A tyrosine on a helix, with glutamines, a glutamate and hydrophobic side chains nearby, marks the site considered here. The target is a Rap1a immunity protein domain-containing protein from Maricaulis, and the binder is a nanobody.

Target sequence: MFVTNIISLMALALVSDAADAPSRQTMTREIVRSCVAQVGTQLQDPVPSCACTAGWLSAQLDYRDFYVVGRIYRFASDPAGMETEVARLVRDGGYAAADILRVARFLQDSEAEMSAACGFLERQ

Starting nanobody: QLQLVESGGGLVQAGGSMRLSCAASRNISLFTVGWHRQAPGKQRELVAKINAFGTDYADSVKGRFTISRDNTKNTVYLQMNSLKVEDTAVYYCAAKSMLIPFSYWGQGTQVTVSS

A model of the two together, with the target as the first chain:
Amino acid sequence: MFVTNIISLMALALVSDAADAPSRQTMTREIVRSCVAQVGTQLQDPVPSCACTAGWLSAQLDYRDFYVVGRIYRFASDPAGMETEVARLVRDGGYAAADILRVARFLQDSEAEMSAACGFLERQ
Amino acid sequence: QLQLVESGGGLVQAGGSMRLSCAASRNISLFTVGWHRQAPGKQRELVAKINAFGTDYADSVKGRFTISRDNTKNTVYLQMNSLKVEDTAVYYCAAKSMLIPFSYWGQGTQVTVSS
């Protein structure tokens, strides 16, 4: 099953565009910031691996899918906020629930390749 | 950061049952969580894993072990039935995020199956 909290709580969407669209560069910086914060002090220097990860994702995804990834990263440590943000994307952001599920499946299916390309030394 | 704490290990008779718990310090719904085991003198092996898309098991435990998840408690369980002496090992919980290519490991819990 897909991530239970996100999938089970998706709300019926009302289609609308986001007010201001961030650039890929802005989204990339936010993903790096979130990645670094999540790794914390567990690694000596997480910035190169986090930058590699954000760049790898940016290169693999069109703008709309990359935006969803950015929102997932933004709320990675905040499950209630994640549920609210997914509902907003579907209701207000012009996403079908299937689009968000497809992006999450992409992240899960890409884990090994991304780790091989950009992984931290603590991988086991 | 994510911390994982295993519990539920101990001594059990062959043919018995035991349930291991892996409590996470925060939400793990975006993680693949697995149980691994390492017997003395052997390599660590994956026993079972669970993610949003399903479960998977090593052949040696299929039909005897069941992995499950309670996202409201941030906990993953391994139910072990029909235990055999060869199941004796230290059992480790491990988690990988689909967002960050970094694996988190618990400290392990000993399971000893006596004949």

All structures and effects on binding are computed predictions, presumably reasonable but never measured. Numbering is sequential along each chain and follows no antibody scheme.

Initially, the nanobody's CDR3 loop meets that tyrosine, target Y73, along with target Q38, L107 and E111. CDR1 rests on target P79 and M82, and CDR2 on target R105 and Q108. Each step makes substitutions in the parent sequence, the best nanobody so far.

## Step 1: Positions 26 and 97

R26→Y/S97→Y replaces residues that only graze target S77 and E111, respectively. The pair is expected to hurt. No reliable binding pose emerges, and such faint original contacts do not explain why. The parent sequence stands.

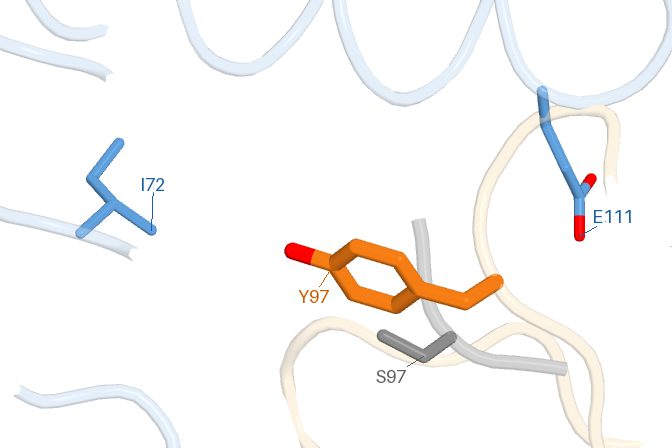
S97→Y is overlaid on the parent's pose near target I72 and E111, with the old side chain gray, the new one orange and target residues blue. These views use one predicted model apiece and draw its polar contacts as dashes; some don't hold up in repeat predictions, and the text doesn't count them.

## Step 2: Positions 98 and 99

M98→E/L99→M alters CDR3, where M98 contacts target L107 and Q108. Binder L99 lies against target Y73, A76 and L107, and its backbone hydrogen-bonds to Y73. This change is expected to hurt badly and is dropped. The pose becomes uncertain, perhaps because a charged glutamate is costly to bury beside a leucine.

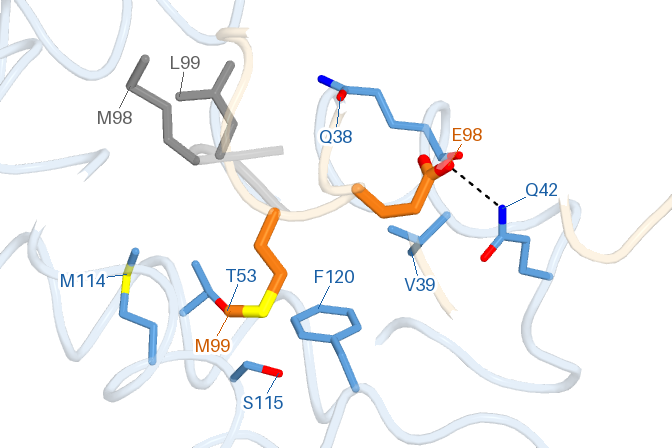
M98→E/L99→M is shown with target Q38, V39, M114 and F120.

## Step 3: Positions 26 and 102

In R26→K/F102→S, the arginine skims target S77, while the phenylalanine rests on target L43 and E122. The substitutions are expected to hurt greatly and are discarded. The nanobody has no dependable placement; losing the ring's nonpolar surface is a plausible cause, though it is not tested alone.

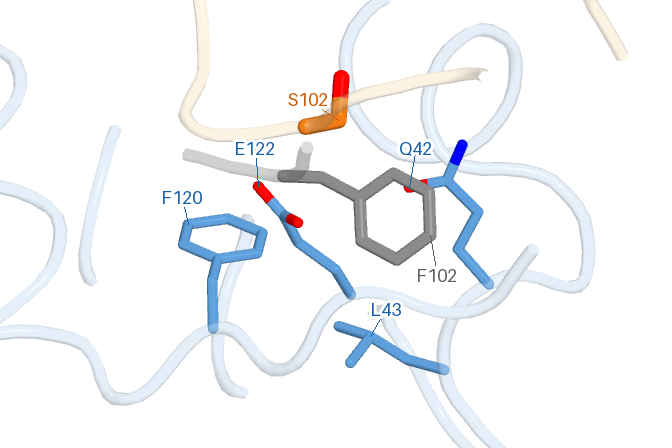
F102→S appears with target Q42, L43, F120 and E122.

## Step 4: Positions 52 and 99

A52→I/L99→G enlarges a CDR2 residue with no lasting target contact and removes the side chain lying against target Y73, A76 and L107. Together they are expected to help, and the variant becomes the parent sequence.

The nanobody shifts. Its I52 still has no steady partner, but the G99 backbone hydrogen-bonds to target E111. Binder N51 gains a hydrogen bond to target Q108, while binder F53 and R44 reach target A104 and Q124, respectively. Some contacts disappear, including binder F102 with target L43. Glycine may let CDR3 settle differently, although either substitution could contribute.

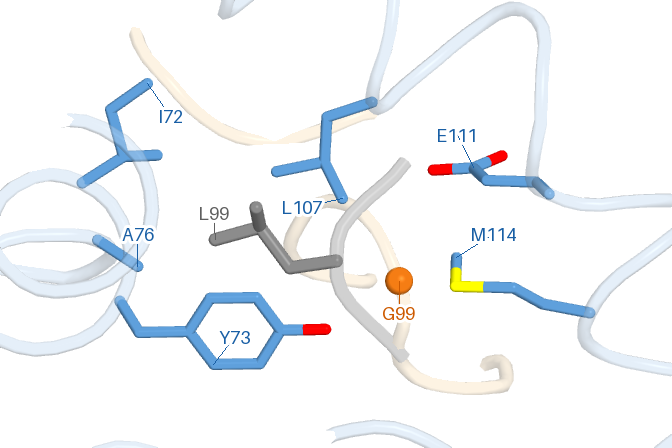
L99→G is drawn among target Y73, A76, L107 and E111.

## Step 5: Positions 53, 100 and 103

F53→S/I100→L/S103→Y spans two loops. Binder F53 covers target A104, R105 and Q108; I100 contacts target C35, Q38 and Y73; and S103 hydrogen-bonds with target Q38 and Q42. The combination is expected to hurt severely and is set aside. No clear pose remains. Lost nonpolar surface at 53 or aromatic bulk at 103 could be responsible.

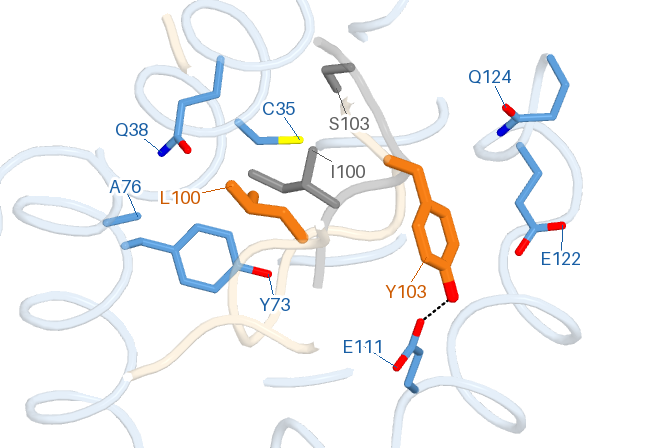
I100→L/S103→Y is shown with target C35, Q38, Y73 and E122.

## Step 6: Positions 27 and 100

N27→Y/I100→V changes the residue touching target P79 and shortens the one against target C35, Q38 and Y73. This is expected to hurt, so the parent sequence stays. Binder Y27 meets target E83 instead, V100 no longer reaches target C35, and binder S97 loses its hydrogen bond to target Q38. Valine, one carbon smaller, may underfill the space.

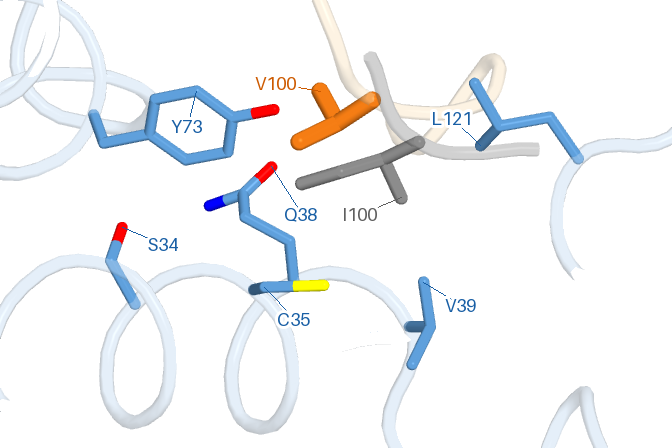
I100→V appears beside target C35, Q38, V39 and Y73.

## Step 7: Positions 53, 98 and 104

F53→E/M98→Y/Y104→T replaces the ring on target A104, R105 and Q108, the methionine on target A104 and L107, and a tyrosine brushing target Q38. The set is expected to hurt substantially and is not kept. Without a trustworthy pose, one can only suspect that glutamate sacrifices hydrophobic contact or that a rigid ring fits poorly at 98.

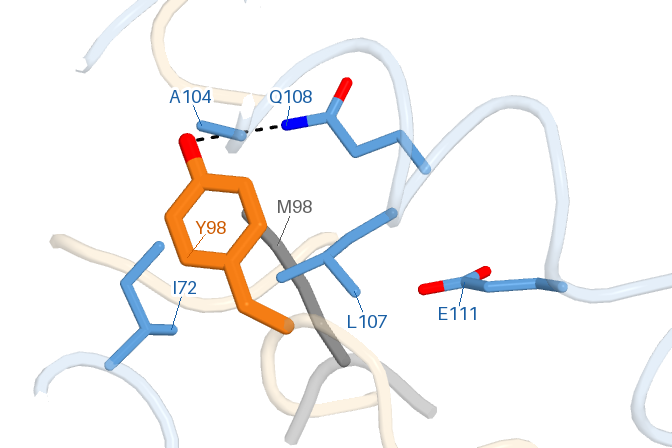
M98→Y is drawn with target I72, A104, L107 and Q108.

## Step 8: Positions 30 and 96

L30→A/K96→P affects a leucine nestled against target P79 and M82 and a lysine forming a salt bridge with target E111. Expected to hurt badly, the pair is rejected. The binding geometry is unresolved, but alanine offers less surface, and proline both removes the charge and constrains the backbone. Either could matter.

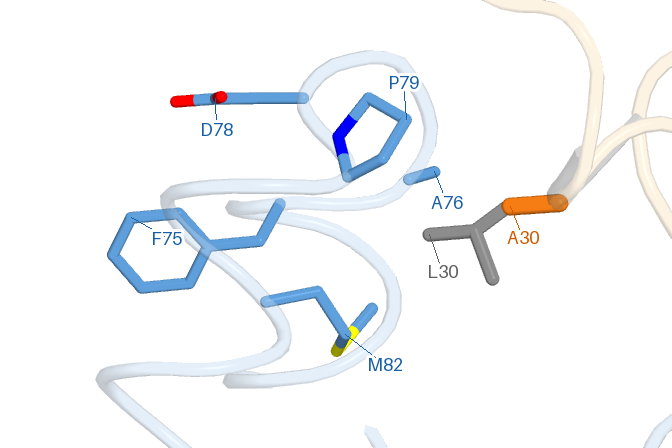
L30→A is overlaid on the parent's pose near target A76, P79 and M82.

## Step 9: Position 99

G99→P stiffens the position whose backbone hydrogen-bonds to target E111. It is expected to make little difference, and glycine is retained.

Proline has no backbone NH to donate. In a shifted pose, it hydrogen-bonds through its backbone to target Y73 instead and contacts target I72, Y73 and A76. Binder P101 gains target M114 and S115, while binder M98 loses target L107. Gains and losses apparently balance, suggesting that glycine's flexibility is not essential.

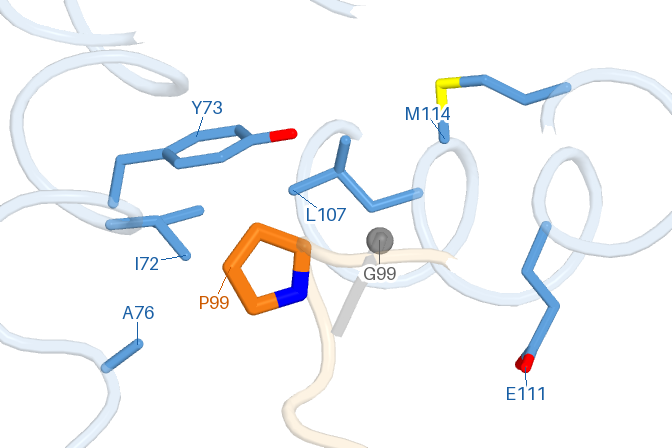
G99→P is shown among target I72, Y73, A76 and E111.

## Step 10: Positions 30 and 98

L30→G/M98→P removes the side chain on target P79 and M82 and replaces the one on target A104 and L107. The change is expected to hurt and is left behind. Binder P98 still touches target L107 and makes a backbone hydrogen bond to target Y73, but G30 holds no stable contact. The missing leucine seems the likelier cause.

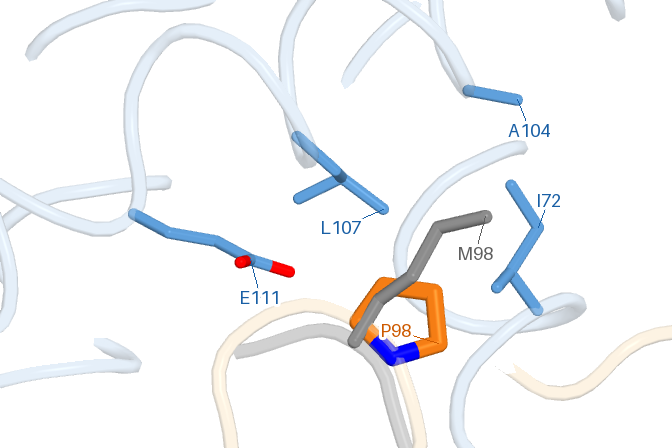
M98→P appears with target I72, A104, L107 and E111.

## Step 11: Positions 99 and 100

G99→A/I100→Y enlarges both the glycine bonded to target E111 and the isoleucine against target C35, Q38 and Y73. These substitutions are expected to hurt greatly, and neither is kept. No convincing pose is found. Since position 99 accommodates proline, crowding by the tyrosine is the more natural suspect.

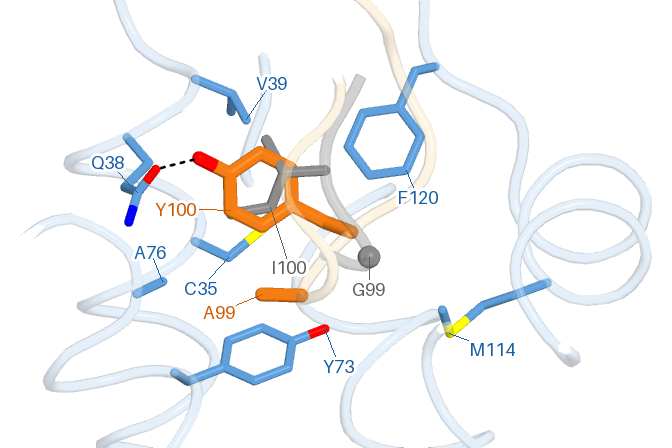
G99→A/I100→Y is drawn with target C35, Q38, Y73 and F120.

## Step 12: Positions 29, 99 and 101

In S29→G/G99→E/P101→H, the serine grazes target P79, the glycine bonds to target E111, and the proline sits against target V39 and F120. The trio is expected to hurt severely and is dropped. Placement is uncertain; the new glutamate may repel target E111, and histidine may suit proline's nonpolar patch poorly.

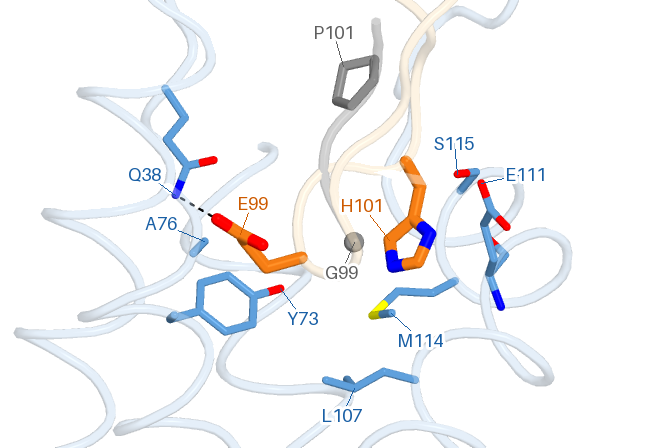
G99→E/P101→H is shown with target Q38, Y73, E111 and M114.

## Step 13: Positions 30 and 99

L30→K/G99→I puts a charge where leucine meets target P79 and M82, and a branched side chain where glycine bonds to target E111. This is expected to hurt markedly, leaving the parent sequence unchanged. The variant lacks a credible pose. Lysine may mismatch the hydrophobic patch, and isoleucine may distort the loop.

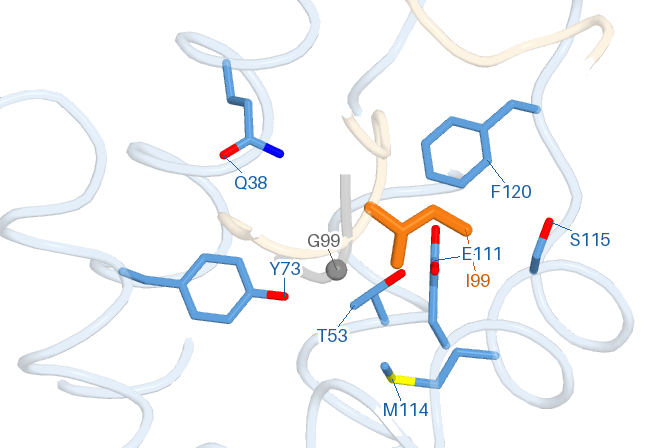
G99→I appears with target Q38, Y73, E111 and M114.

## Step 14: Position 103

S103→I replaces a serine that hydrogen-bonds to the backbone of target Q38 and, through its own backbone, to target Q42. The substitution is expected to help and enters the parent sequence.

Binder I103 merely brushes target E122. Elsewhere, binder L30, K96 and M98 gain packing against target A76, E111 and I72, respectively, while binder G99 loses its bond to target E111 and contacts with target Q124 lapse. The isoleucine's own contact does not explain the benefit, which may be indirect.

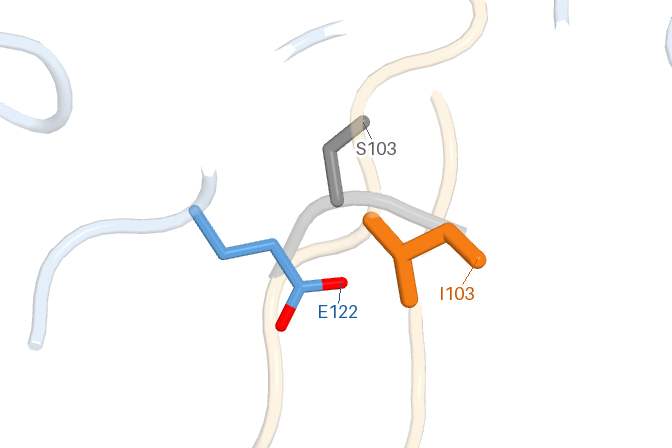
S103→I is shown near target E122, with the previous binder overlaid on the new pose.

## Step 15: Positions 53, 100 and 103

F53→L/I100→L/I103→S replaces the ring on target A104, R105 and Q108, the isoleucine on target C35, Q38, Y73 and F120, and the isoleucine skimming target E122. The combination is expected to help and is carried forward.

The pose shifts, with binder L53 retaining target R105 and Q108, and L100 retaining target C35, Q38 and Y73. The backbones of binder S97, M98, G99 and S103 now hydrogen-bond to target Q38, Y73, E111 and Q42, respectively. Better seating of the CDR3 backbone may explain the gain, though no single substitution can be credited. I100→L also appears in step 5, so that loss probably depends on its companions.

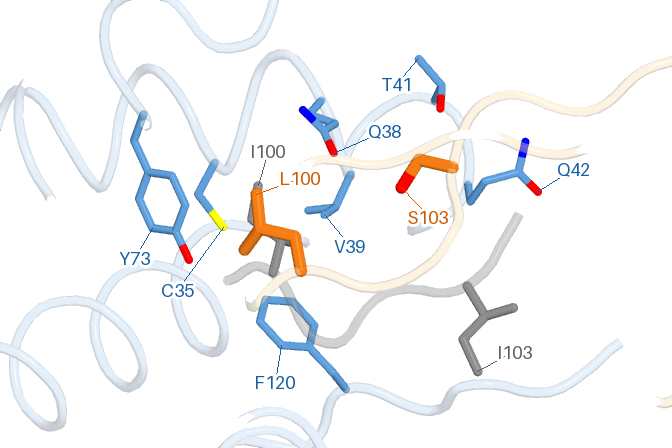
I100→L/I103→S is drawn with target C35, Q38, Q42 and Y73.

## Step 16: Positions 98 and 99

M98→F/G99→L adds bulk where methionine touches target A104 and the backbone bonds to target Y73 and E111. It is expected to hurt badly and is discarded. No pose is well supported. The starting nanobody accommodates L99, so any crowding presumably involves the phenylalanine or the loop's altered seating.

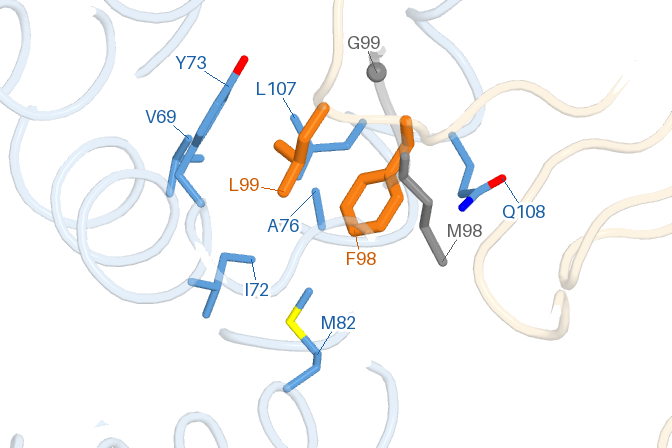
M98→F/G99→L appears among target I72, Y73, A76 and L107.

## Step 17: Positions 30 and 99

L30→I/G99→L changes the branching of the residue on target P79 and M82 and enlarges the glycine bonded to target E111. The pair is expected to hurt greatly and is not adopted. The nanobody cannot be placed reliably. Together with step 16, this suggests that L99 suits the present parent sequence poorly, although neither step isolates it.

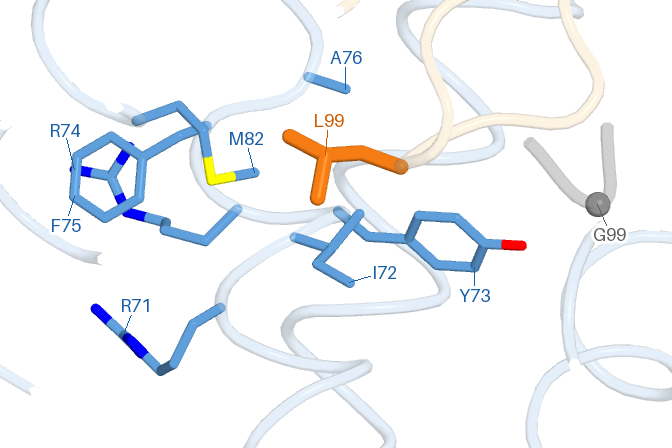
G99→L is overlaid on the parent's pose near target I72, Y73 and A76.

## Step 18: Positions 29, 103 and 104

In S29→G/S103→K/Y104→L, binder S29 has no steady partner, whereas S103 and Y104 both lean on target Q38, and the S103 backbone bonds to target Q42. These changes are expected to hurt severely, and the parent sequence stands. The pose is unresolved. Since position 103 accepts serine or isoleucine, a long charged side chain there, or the lost ring at 104, may be responsible.

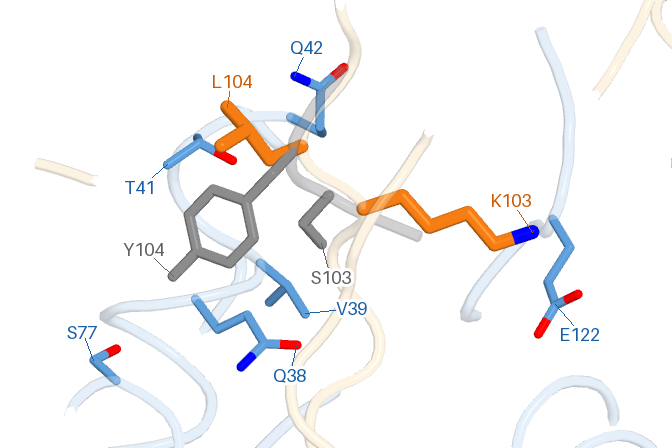
S103→K/Y104→L is overlaid on the parent's pose near target Q38, T41 and Q42.

## The resulting design

The best design comes from step 15 and carries A52→I/F53→L/L99→G/I100→L. It is predicted to be far better than the start, with moderate confidence in the modelled interface.

Final nanobody: QLQLVESGGGLVQAGGSMRLSCAASRNISLFTVGWHRQAPGKQRELVAKINILGTDYADSVKGRFTISRDNTKNTVYLQMNSLKVEDTAVYYCAAKSMGLPFSYWGQGTQVTVSS

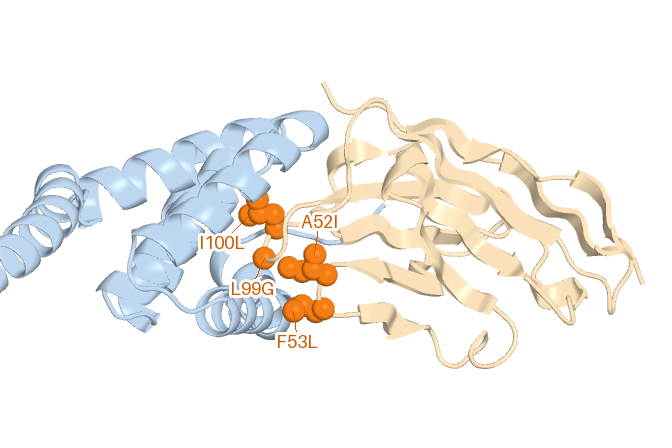
The final complex shows the target in pale blue and the nanobody in pale orange, with side chains that differ from the start as orange spheres.

The predictions favor a CDR3 whose backbone hydrogen-bonds to target Q38, Q42, Y73 and E111. Within that loop, they favor lysine at 96 to pair with target E111, methionine at 98 near target A104, and compact glycine or proline at 99. Leucine at 100 fits against target C35, Q38 and Y73, proline at 101 against target V39 and F120, and tyrosine at 104 against target Q38. On the flanks, the preferred binder has leucine at 30 for target P79 and M82, asparagine at 51 to bond with target Q108, and a sizeable hydrophobic residue at 53 along target R105 and Q108.

The cautions are less certain because they come from combined substitutions. In the binder, the predictions disfavor shrinking positions 30 or 100, placing charge at 30, 98 or 99, making 53 polar, putting aromatic rings at 98 or 100, and adding bulk at 99 once the loop has settled around glycine.